The target is a HalOD1 output domain-containing protein from Haloarculaceae.

Target sequence: MADEGTVTHAVVSAVARAEGVDPTDVEPPLSESVDTEALERLFRDTRGHVTFEYKEYVVTVSSDGDVALEPLVT

Starting antibody Fv, numbered sequentially along each chain: VH: QVQLVQSGAEVKKPGASVKVSCKASGYTSIFSFIHWVRQAPGQGLEWMGWISPYRGITNYTQMFQGRVTMTRDTSISTAYMEVSRLRSDDTAVYYCARNLSPFYFPFDLQVWGKGTTVTVSS VL: QSALTQPPSASGSPGQSVTISCTGTSSDIGGYDSVSWYQQHPGKAPKLMIYEVSKRPSGVPDRFSGSKSGNTASLTVSGLQAEDEADYYCSSGARNFNLVFGGGTKLTVL

Folding the sequences together gives this model.
């Protein structure tokens, strides 16, 4: 139940913090940038990470469930 | 469980450079920014900048732009900070710090090194 | 980016409450929920007491609390104890993933 959208929630929450808004107010939705269902299921038993652009950020998600944001442009 | 171990104290003359190291030990997440913060004697904390975990991008406060270089060697879990053209007012304790929060914005500095004292005197 | 403004000192007696303010702008405290508070005893590295305005790391007692309103964040230390005597620094995220600290407050327990 909560596992669906766990990574999605983490990414959106991190962006909301970076922008000073509520997570429900982050636009556009993450699903317009990546396949969120695939992202939730990407790592079964393997270790790794995936990096993609979303809004003004470079987002990295690890197999451990960690999320990092880096600014796209500094 | 994570510790940041910094290099030892340095004494430098004006005009020289100093390079401080910061080695992570214990479990380390690759998603942590390494920040550098300095504190002159009797003064407050002053943020210098950070180096990002994946791309190694740096972000320096304007005061240090052009004089500071932050680097890392991920193979030995070590970050470095170098200040060039040292002046007497660069005398300070230099800390490295990192976040451990899984909900990533790099501002909750949970782990701090013990600091490296840099003294700049003629 | 300007330093955040804190009072240079604060004091209270054991068992009392003390509140330390931290004032910034809409570009830092007012625009982000990234306020942190650090405690520093003489000769020691800072210790994180509050993050994300009001959250406590594991091991920090609940007598330390944080809040913000507009451009001003507050740290409240209730039930003051002798070991609470230290310097306290606020910090906030700002534009472009910059971090800014306050000037610090020396808390004295009388």
């Amino acid at each position: 139940m909560a596992d669906e959208g766990t990574v999605t929630h983490a990414v959106v929450s991190a962006v909301a913090r970076a922008e000073g808004v509520d997570p429900t107010d982050v636009e556009p939705p993450l699903s317009e940038s990546v396949d969120t269902e695939a992202l939730e299921r990407l790592f079964r038993d393997t270790r790794g990470h995936v990096t993609f652009e979303y809004k003004e950020y470079v987002v990295t998600v690890s197999s451990d469930g960690d999320v990092a944001l880096e600014p796209l442009v500094t | 469980q994570v510790q940041l171990v910094q290099s030892g104290a340095e004494v430098k003359k004006p005009g020289a450079s100093v390079k401080v190291s910061c080695k992570a030990s214990g479990y380390t997440s690759i998603f942590s920014f390494i920040h550098w913060v300095r504190q002159a004697p009797g003064q407050g904390l002053e943020w210098m900048g950070w180096i990002s975990p994946y791309r190694g991008i740096t972000n320096y406060t304007q005061m240090f732009q052009g004089r500071v270089t932050m680097t890392r060697d991920t193979s030995i879990s070590t970050a470095y900070m170098e200040v060039s053209r040292l002046r007497s007012d660069d005398t300070a304790v230099y800390y490295c710090a990192r976040n451990l929060s899984p909900f990533y914005f790099p501002f909750d500095l949970q782990v701090w090194g013990k600091g490296t004292t840099v003294t700049v005197s003629s | 980016q300007s330093a955040l403004t804190q009072p240079p000192s604060a004091s209270g007696s054991p068992g009392q409450s003390v509140t330390i303010s931290c004032t910034g702008t809409s570009s830092d405290i007012g625009g982000y929920d990234s306020v942190s508070w650090y405690q520093q005893h003489p000769g020691k590295a800072p210790k994180l007491m509050i993050y994300e305005v009001s959250k406590r790391p594991s091991g920090v007692p609940d007598r330390f609390s944080g809040s913000k309103s507009g451009n001003t964040a507050s740290l409240t230390v209730s039930g003051l104890q002798a070991e609470d005597e230290a310097d306290y620094y606020c910090s906030s995220g700002a534009r472009n993933f910059n971090l800014v600290f306050g000037g610090g407050t020396k808390l004295t327990v009388l």

All structures and binding outcomes here are computer predictions, not measurements.

## Variant 1

Problem: What do heavy Tyr54Leu, heavy Ile57Leu and light Tyr32Phe do to the starting design?

Solution: They are predicted to improve binding, and this variant becomes the template, the best design so far, on which further substitutions are made. Heavy Leu57 keeps isoleucine's contact with target Thr74 and also reaches Pro71. Heavy Leu54 still meets target Thr60 and Glu70, leaving His49 to heavy Ile30, and the heavy Thr58 backbone gains a hydrogen bond to target Thr74. Light residue 32 only grazes the target before and after. Leucine's shape may suit heavy 57, but no substitution can be credited alone.

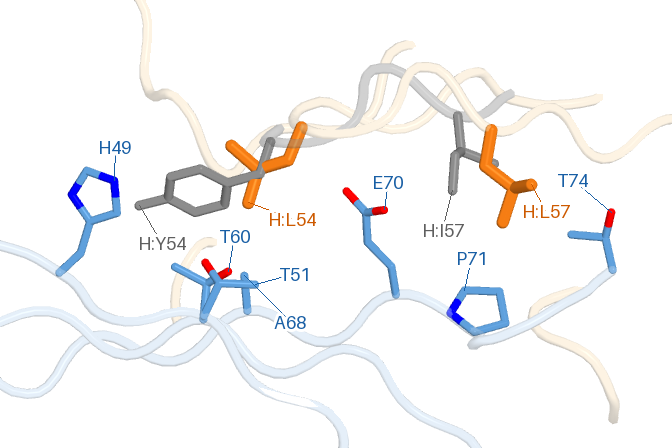
Heavy Tyr54Leu and Ile57Leu, old side chains gray and new ones orange, with target His49, Thr60, Glu70, Pro71 and Thr74 in blue. These views use one predicted model apiece and draw its polar contacts as dashes; the description keeps to bonds found in a majority of the models.

## Variant 2

Problem: How does heavy Leu57Tyr fare together with heavy Pro102Ile?

Solution: The variant ranks lower and cannot be placed reliably on the target. In the template, heavy Leu57 rests against target Pro71 and Thr74, and heavy Pro102 against target Asp66. Tyrosine may be too bulky, or losing proline may loosen CDR-H3.

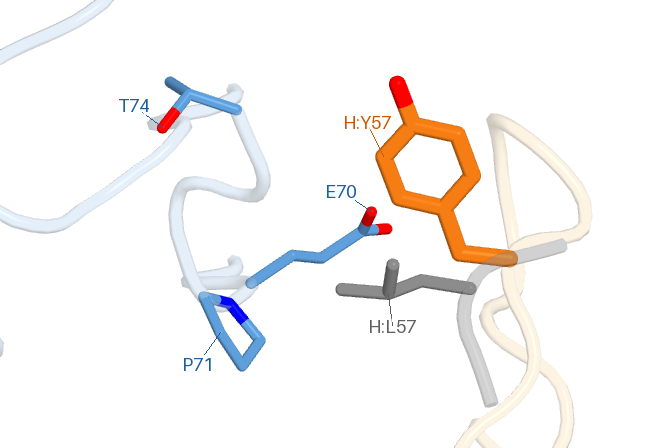
Heavy Leu57Tyr with target Glu70, Pro71 and Thr74.

## Variant 3

Problem: What follows from heavy Ser52Arg, heavy Tyr104Phe and light Gly31Leu?

Solution: The modelled interaction gets weaker. Heavy Arg52 replaces serine's hydrogen bond to target Glu70 with a salt bridge and also bonds to Thr60. Heavy Phe104 settles against target Ser13, Ala14 and Arg17, whereas tyrosine made little contact. Light Leu31 loses a faint touch on target Gly20.

Meanwhile, hydrogen bonds from heavy Leu54 to target Glu70 and from heavy Arg55 to target Pro71 disappear. These losses may outweigh the new contacts.

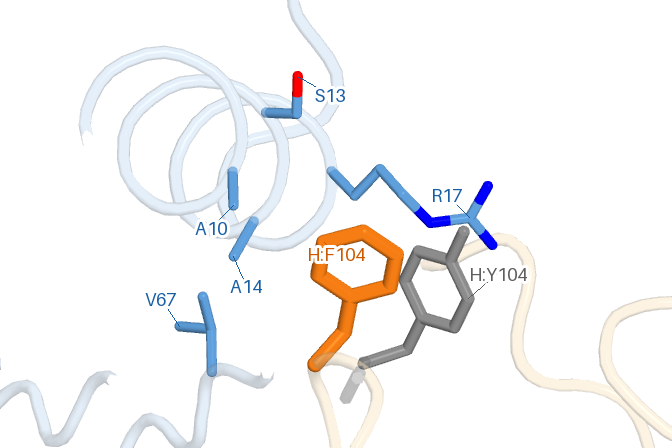
Heavy Tyr104Phe with target Ser13, Ala14 and Arg17.

## Variant 4

Problem: What happens with heavy Phe31Leu, heavy Arg55Tyr and light Phe97Tyr?

Solution: This is a far poorer predicted binder, with no dependable bound structure. The template's heavy Arg55 forms a salt bridge with target Glu70 and hydrogen bonds to the backbone of Pro71 and Leu72, a combination neutral tyrosine cannot supply. The other changes may also matter, since heavy Phe31 covers target Thr60, Ser62, Asp66 and Ala68, and light Phe97 covers target Tyr57 and Leu69 through Pro71.

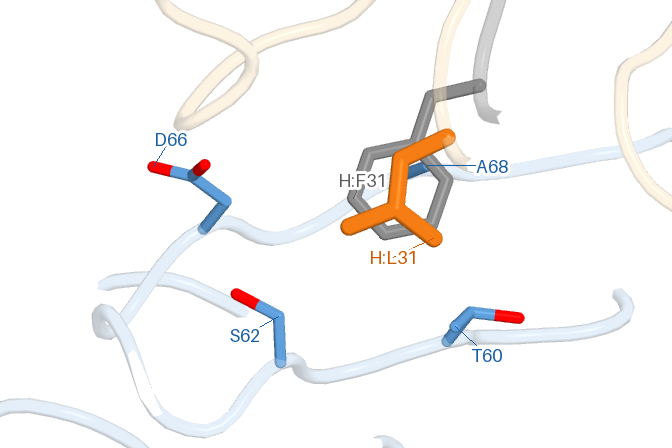
Heavy Phe31Leu with target Thr60, Ser62, Asp66 and Ala68.

## Variant 5

Problem: What does heavy Trp50Leu do alone?

Solution: It is predicted to impair binding, and the antibody's placement becomes uncertain. Heavy Trp50 lies against target Pro71. Proline rings sit well on aromatic faces, and the smaller leucine probably cannot provide that platform.

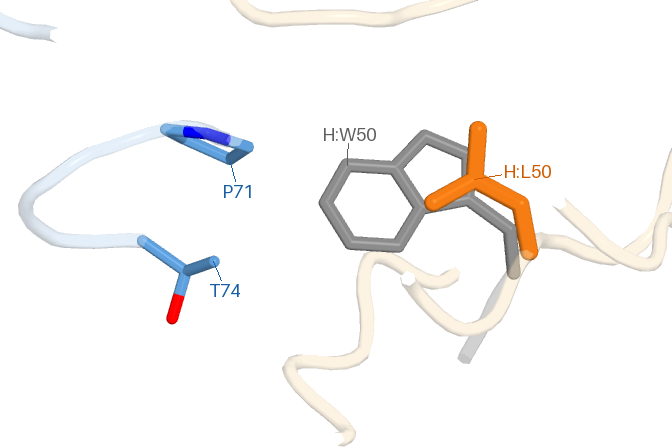
Heavy Trp50Leu with target Pro71 and Thr74.

## Variant 6

Problem: How does heavy Leu57Phe compare with the template?

Solution: It ranks worse. Leucine touches target Pro71 and Thr74, but phenylalanine finds no lasting contact. Nearby, heavy Arg55 loses its salt bridge to target Glu70 and its bonds to the Pro71 and Leu72 backbone. A rigid ring seems to fit poorly here and to disturb its neighbours in the loop.

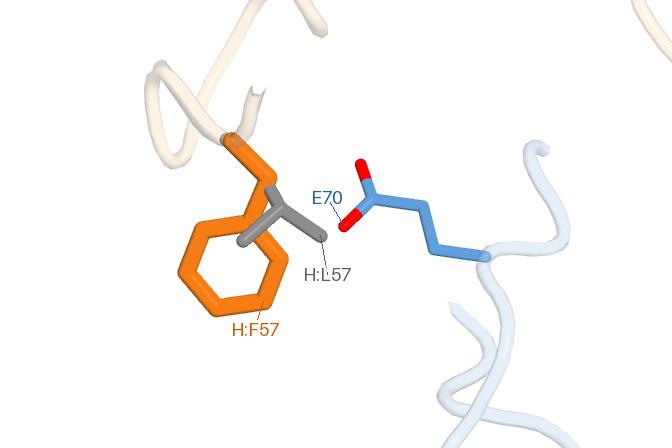
Heavy Leu57Phe with target Glu70, the old binder laid onto the new pose.

## Variant 7

Problem: What is the effect of heavy Ser52Leu, heavy Leu54Tyr and light Asn98Gly?

Solution: The modelled interaction gets much weaker, and no trustworthy complex emerges. Leucine lacks the hydroxyl with which heavy Ser52 bonds to target Glu70. That loss is a plausible contributor, because the starting design accommodates heavy Tyr54 and light Asn98 has no stable target contact, but the effects cannot be separated.

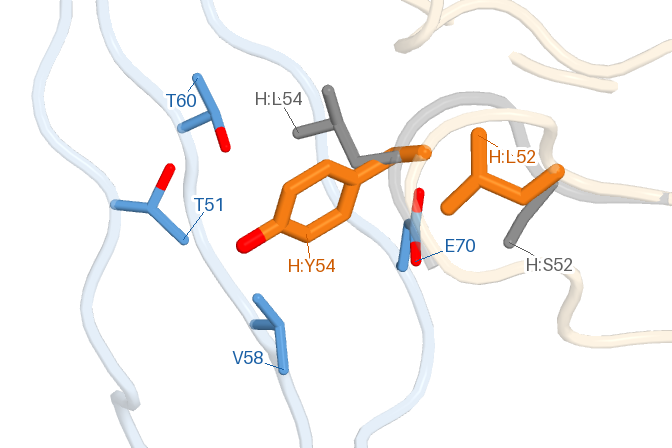
Heavy Leu54Tyr and Ser52Leu, laid onto the template's pose, with target Thr51, Val58, Thr60 and Glu70.

## Variant 8

Problem: Where does a variant with heavy Arg55Phe and heavy Leu57Thr rank?

Solution: It ranks far lower, with its binding geometry unresolved. Phenylalanine might preserve arginine's packing against target Val58, but it offers neither a charge for Glu70 nor donors for the target backbone. The shorter threonine may also cover target Pro71 and Thr74 less well than leucine.

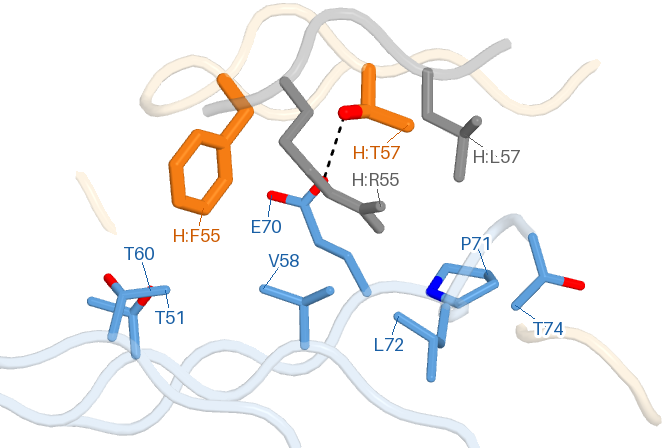
Heavy Arg55Phe and Leu57Thr with target Val58, Glu70, Pro71, Leu72 and Thr74.

## Variant 9

Problem: What comes of pairing heavy Ser52Leu with light Glu52Asn?

Solution: The pair gives a poorer predicted binder, and the antibody shifts on the target. Heavy Leu52 touches target Ala68 and Glu70 without serine's hydrogen bond. Light Asn52 still touches target Arg17 but loses the salt bridge, which heavy Asp108 takes up. Heavy Phe33 and Leu54 also lose contacts with target Glu70. The rearranged interface apparently fails to compensate for the original polar pairings.

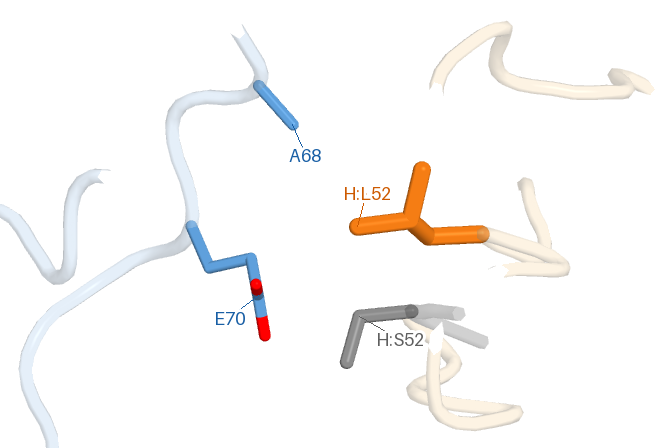
Heavy Ser52Leu with target Ala68 and Glu70.

## Variant 10

Problem: What does heavy Arg55Glu do on its own?

Solution: It is predicted to impair binding severely, leaving no credible bound arrangement. A negative charge replaces the positive partner of target Glu70, and the donors to the Pro71 and Leu72 backbone are gone. Repulsion probably compounds the loss of those bonds.

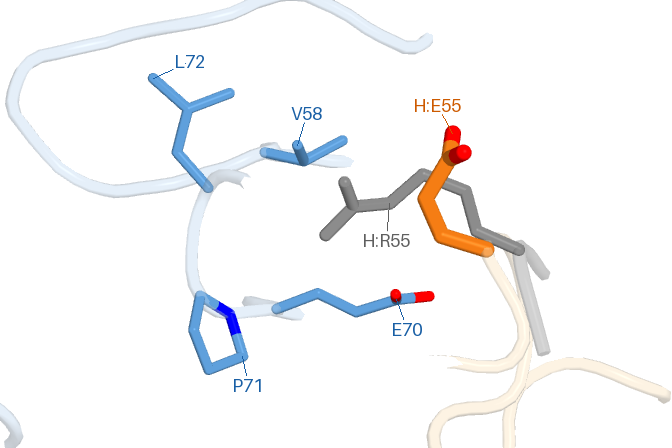
Heavy Arg55Glu with target Val58, Glu70, Pro71 and Leu72.

## Variant 11

Problem: How does the template respond to heavy Ser32Leu and heavy Leu57Gly?

Solution: The modelled interaction weakens. Heavy residue 32 holds no target contact in either form. Heavy Gly57 gives up leucine's packing on target Pro71 and Thr74 and only brushes Glu70. Heavy Leu54 loses its hydrogen bond to target Glu70, and heavy Arg55 its bonds to the target backbone. This suggests that heavy Leu57 helps position the loop.

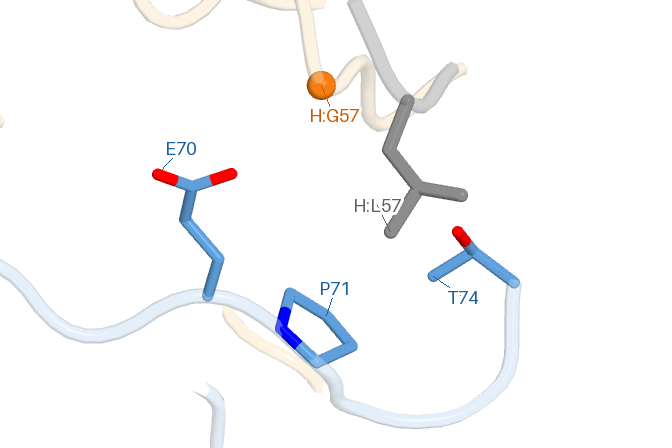
Heavy Leu57Gly with target Glu70, Pro71 and Thr74.

## Variant 12

Problem: What results from heavy Phe31Tyr with heavy Arg55Trp?

Solution: The variant ranks much worse and finds no convincing placement. Tryptophan is large but cannot reproduce arginine's salt bridge to target Glu70, a likely cause. Heavy Tyr31 adds a hydroxyl to the ring that covers target Thr60 and its neighbours, and its own effect is unknown.

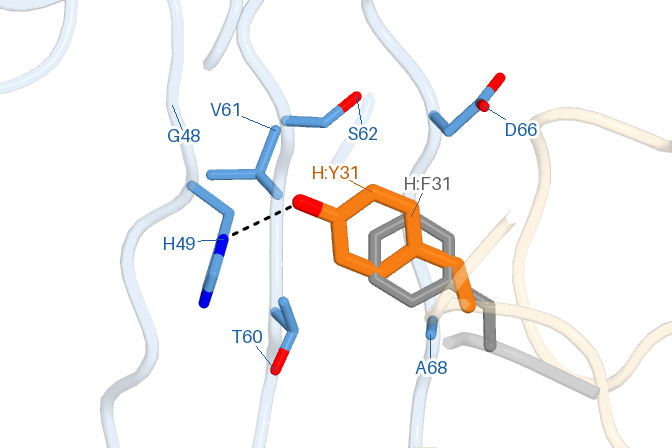
Heavy Phe31Tyr with target His49, Thr60, Ser62, Asp66 and Ala68.

## Variant 13

Problem: How does heavy Leu100Pro fare?

Solution: It gives a better predicted binder, which becomes the template. Neither residue at this CDR-H3 position makes lasting contact with the target. Heavy Arg55 gains packing against target Glu70, while heavy Ile30 leaves target His49 and heavy Phe31 leaves target Ser62 and Asp66. These contacts do not clearly explain the gain. Proline restricts the backbone and may steady a useful loop shape.

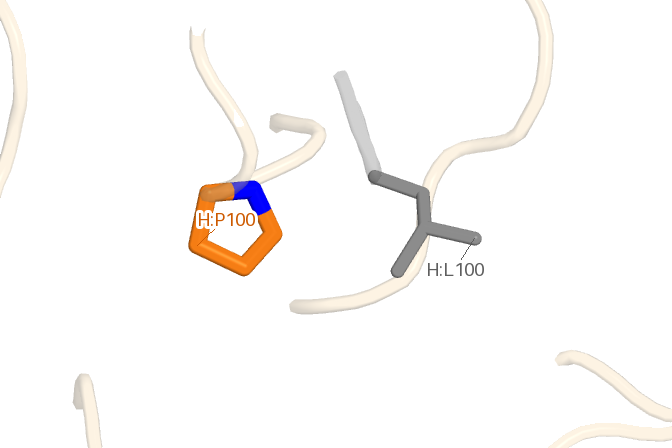
Heavy Leu100Pro, the old binder laid onto the new pose, with no target residue near enough to draw.

## Variant 14

Problem: What do light Ile29Val and light Ala94Gly do together?

Solution: The variant ranks higher, and both substitutions join the template. Neither position engages the target before or after, but light Arg95, next to Gly94, now lies against target Glu19. Trimming these side chains may let the light loops settle more favorably, though either change could be responsible.

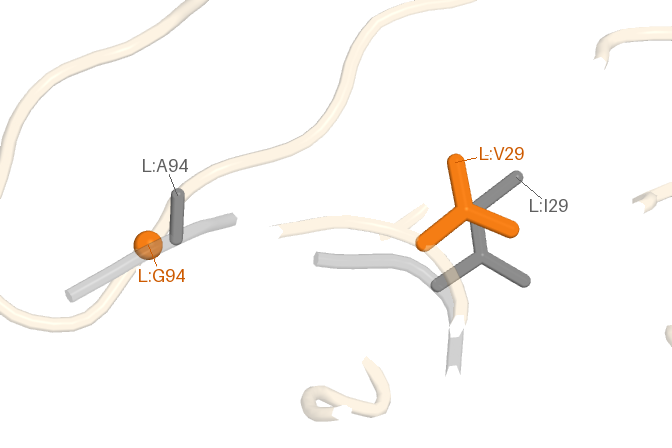
Light Ala94Gly and Ile29Val, with no target residue near enough to draw.

## Variant 15

Problem: What is the outcome of heavy Ser32Leu with heavy Tyr104Thr?

Solution: They are predicted to impair binding. Neither position has a persistent target contact in the template or the variant, so the contacts leave this result unexplained.

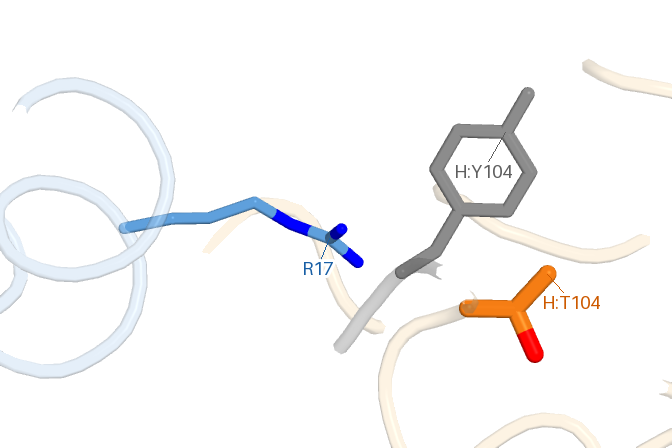
Heavy Tyr104Thr with target Arg17.

## Variant 16

Problem: How does heavy Arg55Lys compare with the template?

Solution: It ranks lower. Lysine still touches target Glu70 and Leu72, and its backbone bonds to Glu70. However, it loses the salt bridge, the packing on target Val58 and the bonds to the Pro71 and Leu72 backbone. Positive charge alone seems insufficient: arginine's flat guanidinium group can engage several acceptors in a geometry that lysine's amine cannot copy.

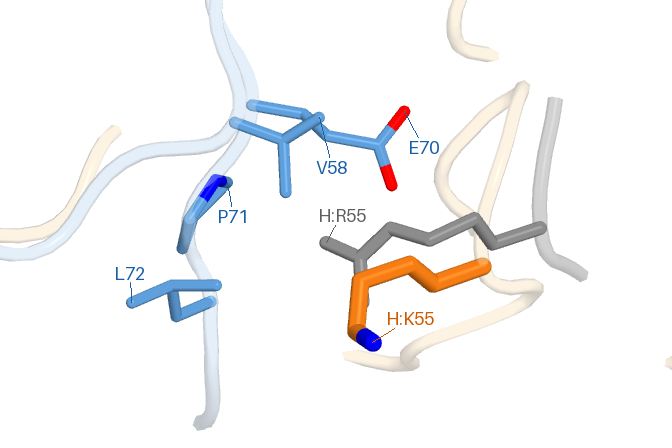
Heavy Arg55Lys with target Val58, Glu70, Pro71 and Leu72.

## Variant 17

Problem: What happens when heavy Tyr104Thr accompanies light Asn98Thr?

Solution: The result is a poorer predicted binder. Neither position holds the target directly, before or after. Elsewhere, heavy Phe31 leaves target Thr60, and light Asp33 and Arg95 lose hydrogen bonds to target Arg17 and Glu19, respectively. Heavy Leu54 and Leu57 gain contacts, but apparently too little to offset these indirect losses.

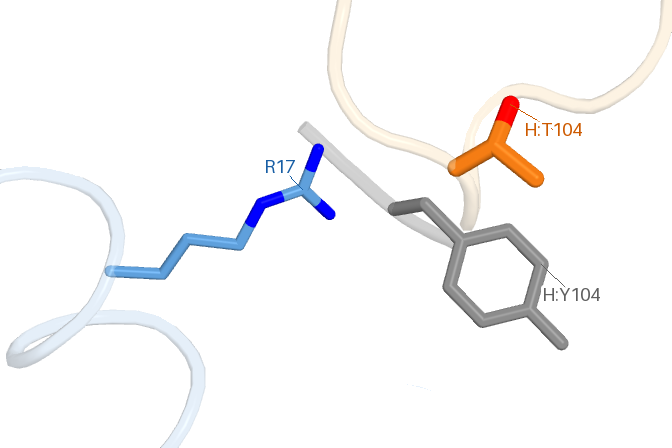
Heavy Tyr104Thr with target Arg17.

## Variant 18

Problem: What follows from heavy Gln110Glu and light Arg95Asn?

Solution: The modelled interaction becomes far weaker. Light Arg95 lies against target Glu19 and bonds to its backbone, and the shorter asparagine does neither. Heavy residue 110 has no stable target contact either way. Heavy Trp50 and Thr58 also lose their hold on target Thr74, and heavy Arg55 its bond to target Leu72. Losing arginine's reach is a plausible cause, although the new charge at heavy 110 may contribute.

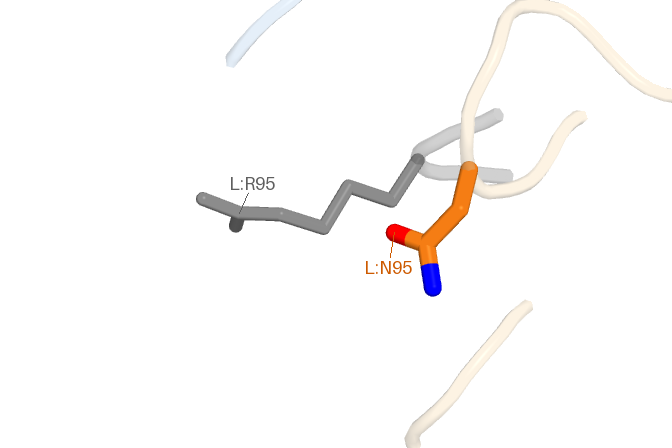
Light Arg95Asn, the old binder laid onto the new pose, with no target residue near enough to draw.

## What the predictions favor

The best design is variant 14, a far better predicted binder than the start. It carries heavy Tyr54Leu, Ile57Leu and Leu100Pro, and light Ile29Val, Tyr32Phe and Ala94Gly.

Final sequence: VH: QVQLVQSGAEVKKPGASVKVSCKASGYTSIFSFIHWVRQAPGQGLEWMGWISPLRGLTNYTQMFQGRVTMTRDTSISTAYMEVSRLRSDDTAVYYCARNPSPFYFPFDLQVWGKGTTVTVSS VL: QSALTQPPSASGSPGQSVTISCTGTSSDVGGFDSVSWYQQHPGKAPKLMIYEVSKRPSGVPDRFSGSKSGNTASLTVSGLQAEDEADYYCSSGGRNFNLVFGGGTKLTVL

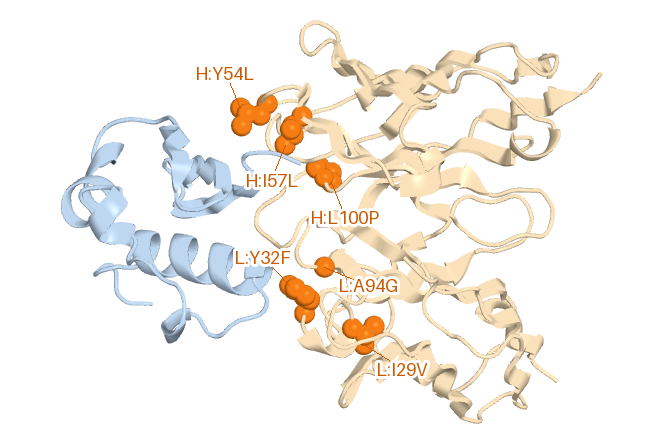
The final complex, with the target pale blue, the binder pale orange and the side chains that differ from the start as orange spheres.

The predictions favor a close fit between CDR-H2 and the target stretch from Glu70 to Thr74. Arginine is preferred at heavy 55, where it engages both target Glu70 and the adjoining backbone. Around it, they favor a small hydrogen-bonding serine at heavy 52, a broad aromatic ring at heavy 50, and leucine at heavy 57 against target Pro71 and Thr74. Phenylalanines at heavy 31 and light 97 cover the target's strands, though neither is tested alone.

At the target helix, the favored design pairs an acidic light Glu52 with target Arg17 and a long hydrogen-bond donor, light Arg95, with target Glu19. Behind the interface, it benefits from proline at heavy 100 and the smaller pair at light 29 and 94.

The predictions argue against replacing heavy Arg55, even with lysine, trading heavy Trp50 for leucine, or putting an aromatic ring at heavy 57. On evidence from combined substitutions only, they also disfavor bulk at heavy 52, small residues at heavy 57, threonine at heavy 104 and asparagine at light 95. Above all, they favor keeping the hydrogen-bond network around target Glu70 intact over adding contacts at its expense.